# DUF35 domain-containing protein (Burkholderiales): antibody replacements, round by round

Target, a DUF35 domain-containing protein from Burkholderiales: MTANDGETQEWQKCAHCGRAIPAMPRYPRAICDVCCALLTDASGRRVAFVNEDAFGGLTGFYVGTEPPEPYLLHECFIGAAVFHAQEGRFGGVVVQADLP

Starting antibody Fv, with heavy chain (H:) and light chain (L:) each numbered sequentially: VH: DVQLVESGGGLVQPGGSRKLSCAASGFTFSDYDMHWVRQAPEKGLEWVAYILFTGSEKYYADTVKGRFTISRDNPKNTLFLQMTSLRSEDTAMYYCARENEDERYDDDWLDVWGAGTTVTVSS VL: DIQLTQSPASLAVSLGQRVTISCRASESLGSLNIYKLQWYQQKPGQPPKLLIYAASNLESGVPARFSGSGSGTDFSLNIHPVEEDDIAMYFCQQSKRGTETFGGGTKLEIK

Structure prediction before any mutation:
Amino acid sequence: MTANDGETQEWQKCAHCGRAIPAMPRYPRAICDVCCALLTDASGRRVAFVNEDAFGGLTGFYVGTEPPEPYLLHECFIGAAVFHAQEGRFGGVVVQADLP
Amino acid sequence: DVQLVESGGGLVQPGGSRKLSCAASGFTFSDYDMHWVRQAPEKGLEWVAYILFTGSEKYYADTVKGRFTISRDNPKNTLFLQMTSLRSEDTAMYYCARENEDERYDDDWLDVWGAGTTVTVSS
Amino acid sequence: DIQLTQSPASLAVSLGQRVTISCRASESLGSLNIYKLQWYQQKPGQPPKLLIYAASNLESGVPARFSGSGSGTDFSLNIHPVEEDDIAMYFCQQSKRGTETFGGGTKLEIK
Repeated sequence: MTANDGETQEWQKCAHCGRAIPAMPRYPRAICDVCCALLTDASGRRVAFVNEDAFGGLTGFYVGTEPPEPYLLHECFIGAAVFHAQEGRFGGVVVQADLP
Repeated sequence: DVQLVESGGGLVQPGGSRKLSCAASGFTFSDYDMHWVRQAPEKGLEWVAYILFTGSEKYYADTVKGRFTISRDNPKNTLFLQMTSLRSEDTAMYYCARENEDERYDDDWLDVWGAGTTVTVSS
Repeated sequence: DIQLTQSPASLAVSLGQRVTISCRASESLGSLNIYKLQWYQQKPGQPPKLLIYAASNLESGVPARFSGSGSGTDFSLNIHPVEEDDIAMYFCQQSKRGTETFGGGTKLEIK
């Protein structure tokens, strides 16, 4: 083997569980996909977020509802911990822990 | 006081190159995303480029992609715009601008602007 | 790219009147009640100055006679009462998704 292309993967920790995730300097408090699967509204109902390009943004819904019941807030929870869902600057879903 | 000062403008021939500088002071430069915005004579504002506070991510308007390069030297508190293959339509006042840092919202409004530096591409 | 259409392109009003400047986007500028739409003022010979961020939030130090409103694709800047110091160009700007674009501008004059 010849050339080393010199790529390195930078890592950060999930802001909730501490699992290693790829570094996102713009989103230093991002949480991992496992923690995203635990998100709830304020009352403890499970919620999830997707990016839907047709309407230019983040769409939230209650998990397990048919048809999907919309969740219209970006604030979300794991127990007492507070997070905010947002559209990533260049698309996708990012959930961050609130600043202390 | 928070200040941005552009320099490096001037007259250049079509196809030529020019490197603009923006000196920052009065704030922790390495904490802020930065932008270049231009304004052709008697025209509106056109966003040109963006750079993340670390320098690791960069984005460009389609009109300049492949010709312009944004960069930063955080130890020297300086933002740069390297322009190549200049065209007459690149003639404008070039502003550097600081993106706001607000923990409630994604940081993407421009709260501090420099006075600008003019680039003139003669035909 | 998201196109922003401002109207009117120019207007002249008397001191003390209300001004409404419109900005329409080619697609929605946000969701969950957060809209990535800003308003800037540019006086002659000066760089732009931020007035309103996220559709309706007044930047620190901006007089309360400025206000922003709107959602989805339709946004407005209101000035009431108009004062002599308000002679300027006004630009809307979207900051959704990667690229930022500005409206074409609105020139405000006092008659």

All structures and all binding outcomes on this page are computed by models; none has been measured.

## Round 1: L:K96→T

The template is always the best design so far, here the starting antibody. Replacing L:K96 in CDR-L3 with threonine is level with it by the score, so the template stays as it is. L:K96 rests against the target's E87, while the model doesn't settle on a position for the T96 side chain. The lysine's contact probably contributes little in this setting.

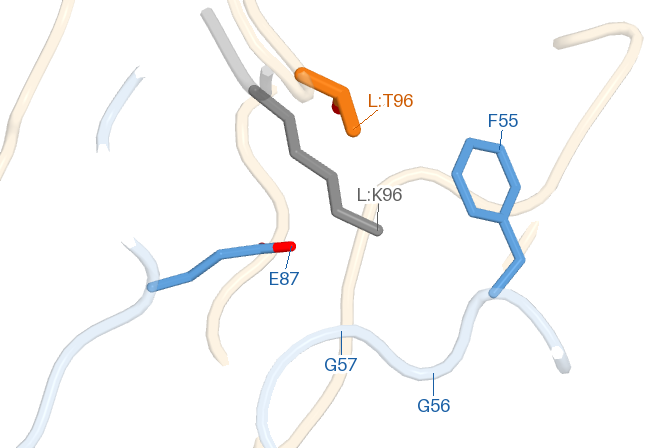
Close-up of L:K96→T, with the old side chain in gray, the new one in orange and target residues F55, G56, G57 and E87 in blue. Each close-up shows one of several predicted models, with close polar atoms joined by dashes; the discussion ignores those that don't recur across predictions.

## Round 2: H:D108→V

This replacement in CDR-H3 is superior by the score, and V108 enters the template. H:D108 only grazes the target's R89, whereas V108 packs against it. Nearby, H:E101 gains a salt bridge with R26, H:R104 packs on H84 and H:Y105 on H74. In exchange, the backbone hydrogen bond from H:D107 to R26 disappears, as do the salt bridges from L:R97 to D53 and E87. A likely reason for the gain is that valine offers an apolar surface to the carbon chain of R89.

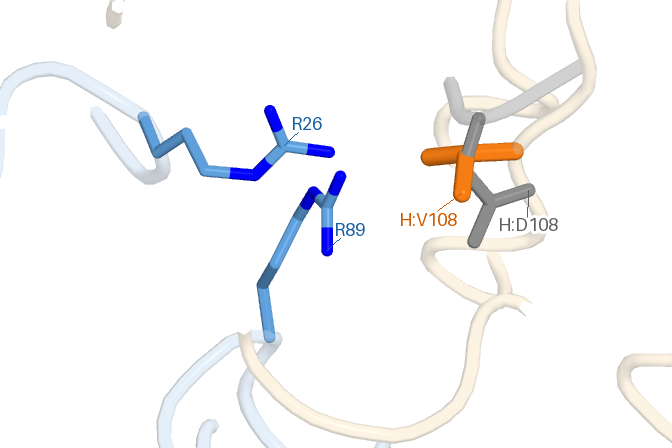
Close-up of H:D108→V beside target residues R26 and R89.

## Round 3: H:D33→F

Phenylalanine at this CDR-H1 position is predicted to weaken binding by a large margin, and D33 is kept. The aspartate forms a salt bridge with the target's R26, but F33 has no reliable modelled position. The new side chain is both uncharged and much bulkier. Either property could be responsible, and this round alone can't separate them.

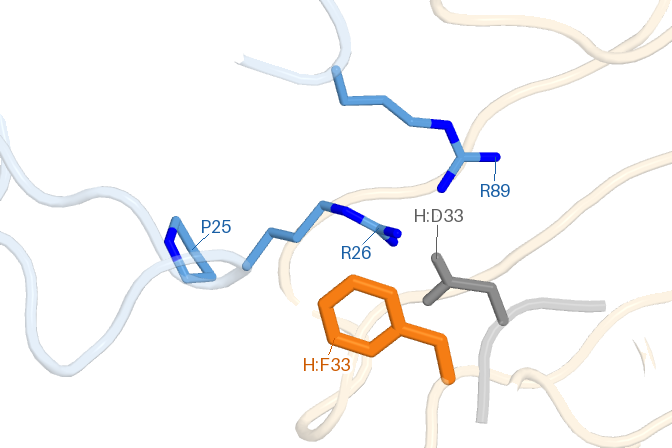
Close-up of H:D33→F with target residues P25, R26 and R89.

## Round 4: H:H35→Y + L:S31→H

Two replacements are made together, one in CDR-H1 and one in CDR-L1. The pair is inferior by the score, and neither is carried forward. H:H35 has only a marginal contact with the target's R89, while the side chain of L:S31 hydrogen-bonds to the backbone of L58. Neither new side chain is placed with confidence. Losing the serine's hydrogen bond may contribute, but the two effects can't be told apart.

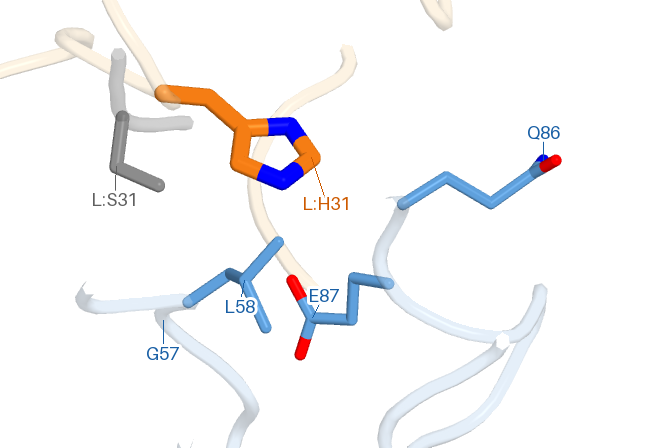
Close-up of L:S31→H, one of the two replacements, with target residues G57, L58, Q86 and E87.

## Round 5: H:R104→S

Serine at this CDR-H3 position is predicted to weaken binding, so the template keeps R104. The arginine packs on the target's H84 and forms a salt bridge with D98. S104 has no dependable position in the model. Serine is short and uncharged, so it probably can't stand in for the arginine opposite D98.

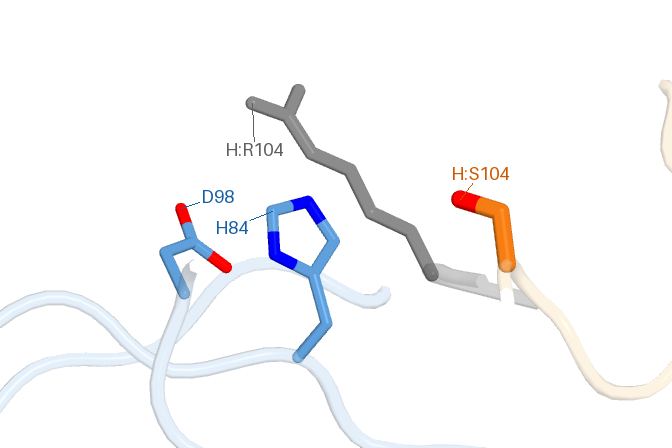
Close-up of H:R104→S with target residues H84 and D98.

## Round 6: H:Y50→S

This CDR-H2 replacement is far inferior by the score, and Y50 stays. The tyrosine lies against the target's R89 and F90, whereas the model can't place the S50 side chain reliably. The probable cost is the aromatic ring, since serine has little surface to offer either residue.

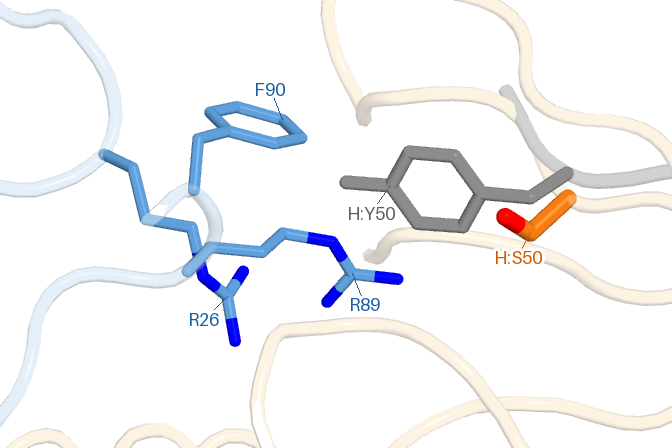
Close-up of H:Y50→S with target residues R26, R89 and F90.

## Round 7: L:S31→G + L:K96→R

One replacement is in CDR-L1 and the other in CDR-L3. Together they are predicted to strengthen binding, and both join the template. G31 gives up the serine's hydrogen bond to the backbone of the target's L58 and keeps only slight contact with L58 and H74. At position 96, the lysine's hydrogen bond to the backbone of F55 is replaced by a hydrogen bond to N51 plus packing and a salt bridge with E87.

Elsewhere, L:S28 gains a hydrogen bond to the backbone of G56 and packs on that residue. L:R97 loses two hydrogen bonds, one to the backbone of A54 and one from its own backbone to R89, and L:E27 now sits near D53, which has the same charge. The arginine's pairing with E87 is a plausible source of the gain, but this round doesn't isolate it.

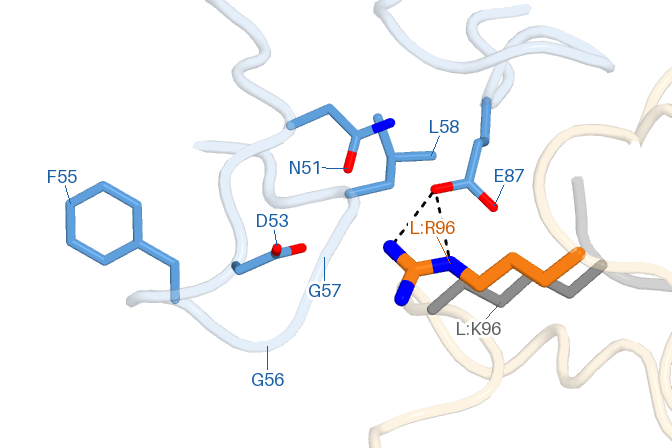
Close-up of L:K96→R, one of the two replacements, with target residues N51, D53, F55, G56, G57, L58 and E87.

## Round 8: H:Y59→F

In CDR-H2, this replacement is predicted to leave binding about unchanged, and the template keeps Y59. Both side chains pack on the target's F90. They differ only by a hydroxyl group, which appears to matter little here.

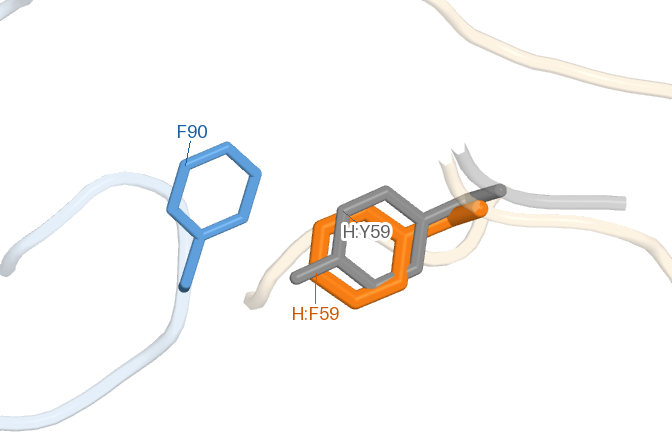
Close-up of H:Y59→F with target residue F90.

## Round 9: H:L52→I

Isoleucine in CDR-H2 ties with the template by the score, so L52 remains. The leucine packs on the target's P25 and R26, and I52 only skims them. L:S28 also stops packing on G56. As the two side chains are similar in size and both apolar, a small effect is unsurprising.

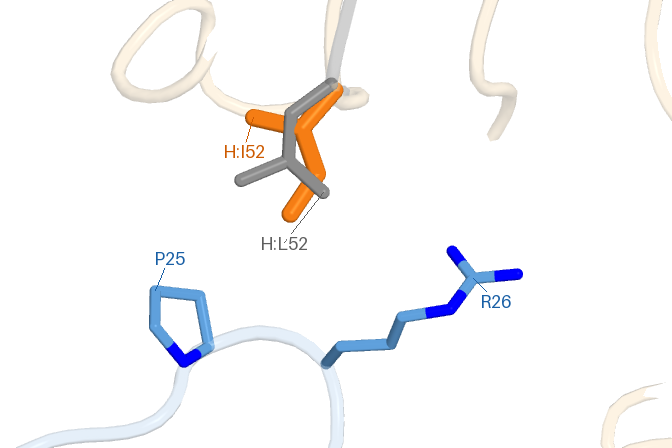
Close-up of H:L52→I with target residues P25 and R26.

## Round 10: L:E27→Q

This CDR-L1 replacement makes no real difference by the score, and E27 is retained. The glutamate sits near the target's D53, another acid, while Q27 packs on A54. L:S28 exchanges its contacts with G56 for a backbone-to-backbone hydrogen bond with A54, and L:R96 gains a hydrogen bond to the backbone of D53. Removing a like charge might be expected to help, and the contacts don't explain why it doesn't.

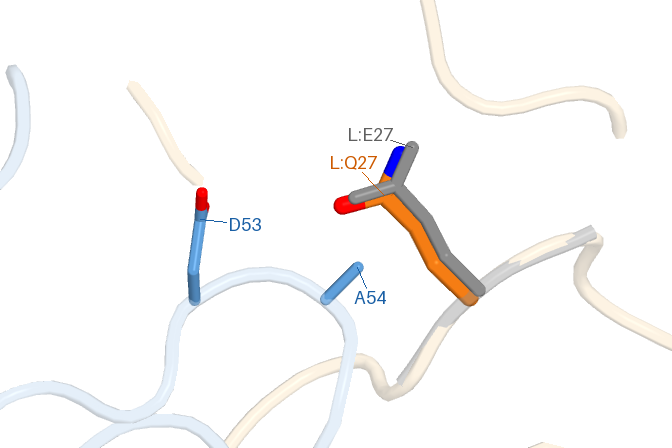
Close-up of L:E27→Q with target residues D53 and A54.

## Round 11: H:L52→D + H:E57→S

Both replacements are in CDR-H2. As a pair they are predicted to bind about as well as the template, which doesn't change. D52 loses the leucine's packing on the target's P25 and R26, keeping a faint contact with R26. S57 packs on F90, which E57 hardly reaches. H:Y50 also gains a hydrogen bond to R26, and L:R97 packs on F90. These gains may offset the loss at position 52, though the pair leaves that unproven.

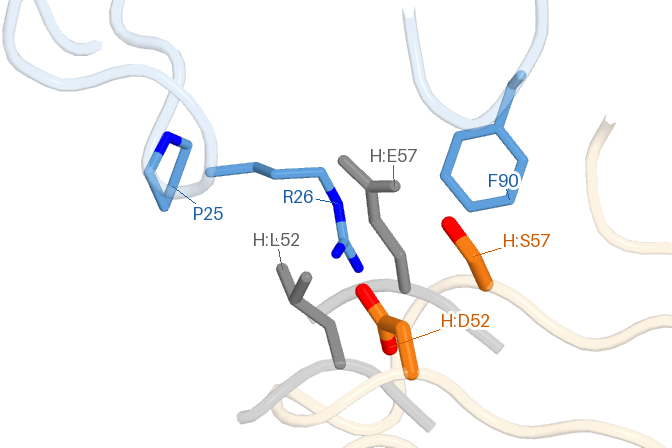
Close-up of H:L52→D and H:E57→S with target residues P25, R26 and F90.

## Round 12: H:D33→S

Serine at this CDR-H1 position is on a par with the template by the score, and D33 is kept. The salt bridge with the target's R26 is lost, leaving S33 with only a light touch on that residue. Losing the charge is therefore tolerated, which suggests that bulk was the larger problem with phenylalanine in round 3.

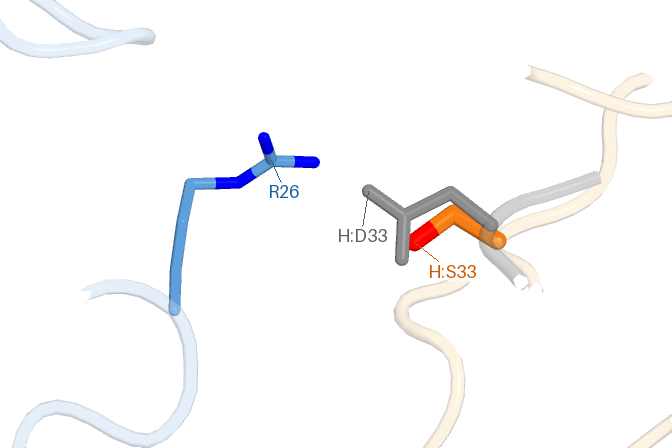
Close-up of H:D33→S with target residue R26.

## Round 13: H:D106→E + L:R97→Y

These replacements, one in each chain's third CDR, are together predicted to leave binding much as it was. Neither is adopted. E106 keeps the salt bridge with the target's R26, the hydrogen bond to Y27 and the packing on Y27 and R89. It adds a salt bridge with R89 and a hydrogen bond to Q86, but loses the one to the backbone of R89.

Y97 gives up the arginine's salt bridges with D53 and E87 and its backbone pairing with R89. It keeps a hydrogen bond to N51, gains one to E87, and packs on E87, F90 and G91. Elsewhere, H:Y50 hydrogen-bonds to R26, and L:L32 pairs backbone to backbone with L58. Gains and losses may simply balance.

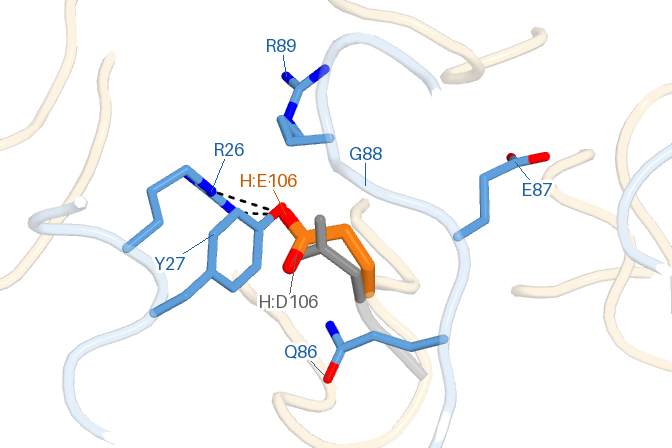
Close-up of H:D106→E, one of the two replacements, with target residues R26, Y27, Q86, E87, G88 and R89.

## Round 14: L:E100→D

Shortening this CDR-L3 acid is superior by the score, and D100 enters the template. The contacts don't explain the gain: E100 has a salt bridge with the target's R89, D100 has only slight contact with it, and L:S28 stops packing on G56. The negative charge is retained.

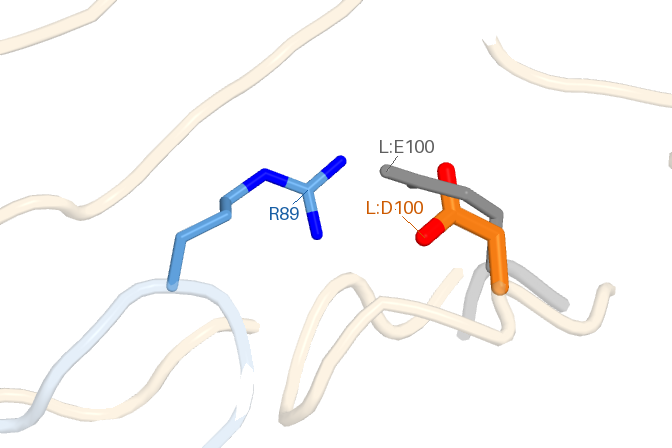
Close-up of L:E100→D with target residue R89.

## Round 15: L:R96→Q

Glutamine at this CDR-L3 position is predicted to weaken binding, so R96 stays. The arginine hydrogen-bonds to the target's N51 and to the backbone of D53, packs on D53 and E87, and forms a salt bridge with E87. Q96 keeps only E87, through packing and a hydrogen bond. L:K36 loses its own salt bridge with E87 as well. The missing positive charge opposite E87 is the likely cause.

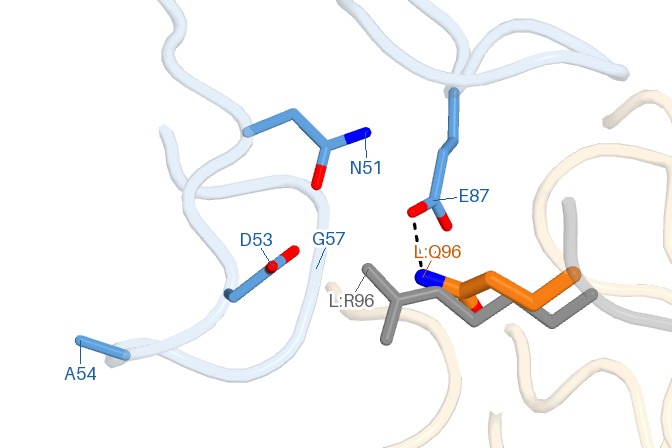
Close-up of L:R96→Q with target residues N51, D53, A54, G57 and E87.

## Round 16: H:D106→G

Glycine at this CDR-H3 position is predicted to strengthen binding, and G106 joins the template. On contacts alone this is surprising. D106 has a salt bridge with the target's R26, hydrogen bonds to Y27 and to the backbone of R89, and packing on Y27 and R89. G106 merely brushes Q86. L:S28 packs on G56 again, while L:R97 loses its backbone pairing with R89. The listed contacts don't account for the gain.

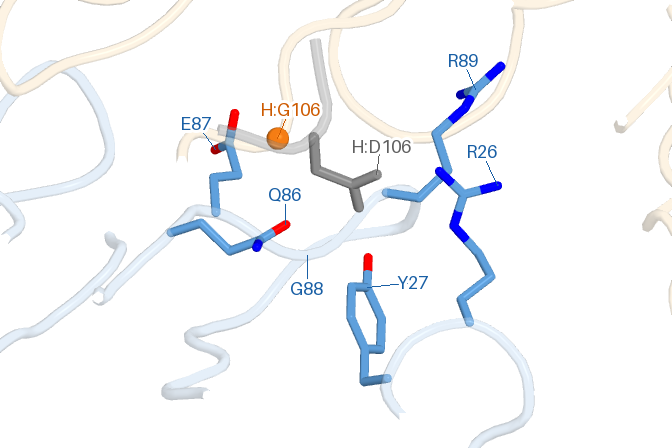
Close-up of H:D106→G with target residues R26, Y27, Q86, E87, G88 and R89.

## Round 17: L:R97→G

This CDR-L3 replacement is even with the template by the score, and R97 is kept. The arginine's salt bridge with the target's D53 goes, and G97 makes no lasting contact. L:L32 gains a backbone-to-backbone hydrogen bond with L58. The salt bridge with D53 seems to add little overall.

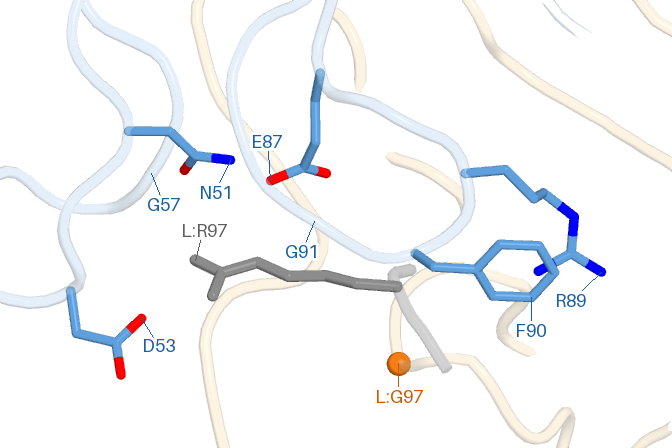
Close-up of L:R97→G with target residues N51, D53, G57, E87, R89, F90 and G91.

## Round 18: H:F53→V + H:V108→D

The first replacement is in CDR-H2, and the second restores the starting residue in CDR-H3. Together they are far inferior by the score, and the template is unchanged. V53 loses the phenylalanine's packing on the target's P25. D108 trades packing on R89 for salt bridges with R26 and R89, and H:Y50 packs on R89. The backbone hydrogen bond from H:E103 to Q86 is lost, as are both L:S28 contacts with G56. Less apolar contact may be part of the cause, but the shares of the two replacements remain unknown.

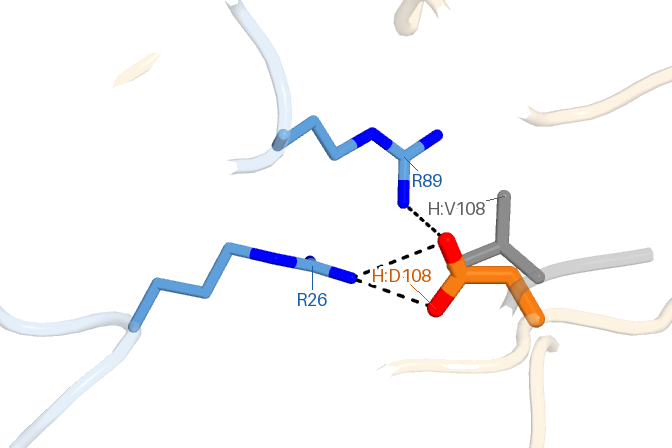
Close-up of H:V108→D, one of the two replacements, with target residues R26 and R89.

## Final design

The overall best is the template from round 16, carrying H:D106→G, H:D108→V, L:S31→G, L:K96→R and L:E100→D. It is far superior to the starting antibody by the score, and its modelled interface is held with moderate confidence.

Final antibody Fv: VH: DVQLVESGGGLVQPGGSRKLSCAASGFTFSDYDMHWVRQAPEKGLEWVAYILFTGSEKYYADTVKGRFTISRDNPKNTLFLQMTSLRSEDTAMYYCARENEDERYGDVWLDVWGAGTTVTVSS VL: DIQLTQSPASLAVSLGQRVTISCRASESLGGLNIYKLQWYQQKPGQPPKLLIYAASNLESGVPARFSGSGSGTDFSLNIHPVEEDDIAMYFCQQSRRGTDTFGGGTKLEIK

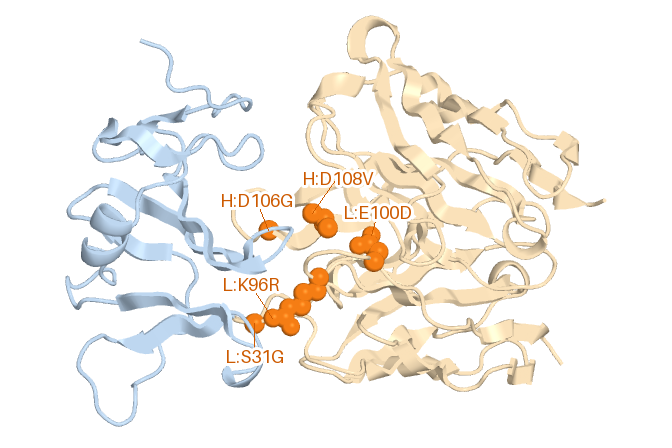
The whole final complex, with the target in pale blue, the binder in pale orange and the side chains that differ from the start as orange spheres.

## What this target wants from a binder

The predictions favor an aromatic residue at H:50, against the target's R89 and F90; serine there is very costly. At H:59, tyrosine and phenylalanine serve equally well against F90.

Around R26 and R89, more acid is not automatically better. H:33 accepts aspartate or serine but not bulky phenylalanine. H:106 favors glycine over aspartate, for reasons the contacts don't show. H:108 favors valine over aspartate, and the paired reversal in round 18 is consistent with that.

Positive charge matters in two places: arginine at H:104, near H84 and D98, and arginine at L:96, facing E87. Serine at the first and glutamine at the second are both predicted to weaken binding. At L:100, aspartate is preferred to glutamate.

Some positions are forgiving. H:52 accepts isoleucine, L:27 accepts glutamine and L:97 accepts glycine, each without a clear change. Less certain are H:35, L:31 and H:53, which were changed only alongside other residues. The predictions advise against combining H:H35→Y with L:S31→H, or H:F53→V with H:V108→D, but they don't show which member of each pair does the harm.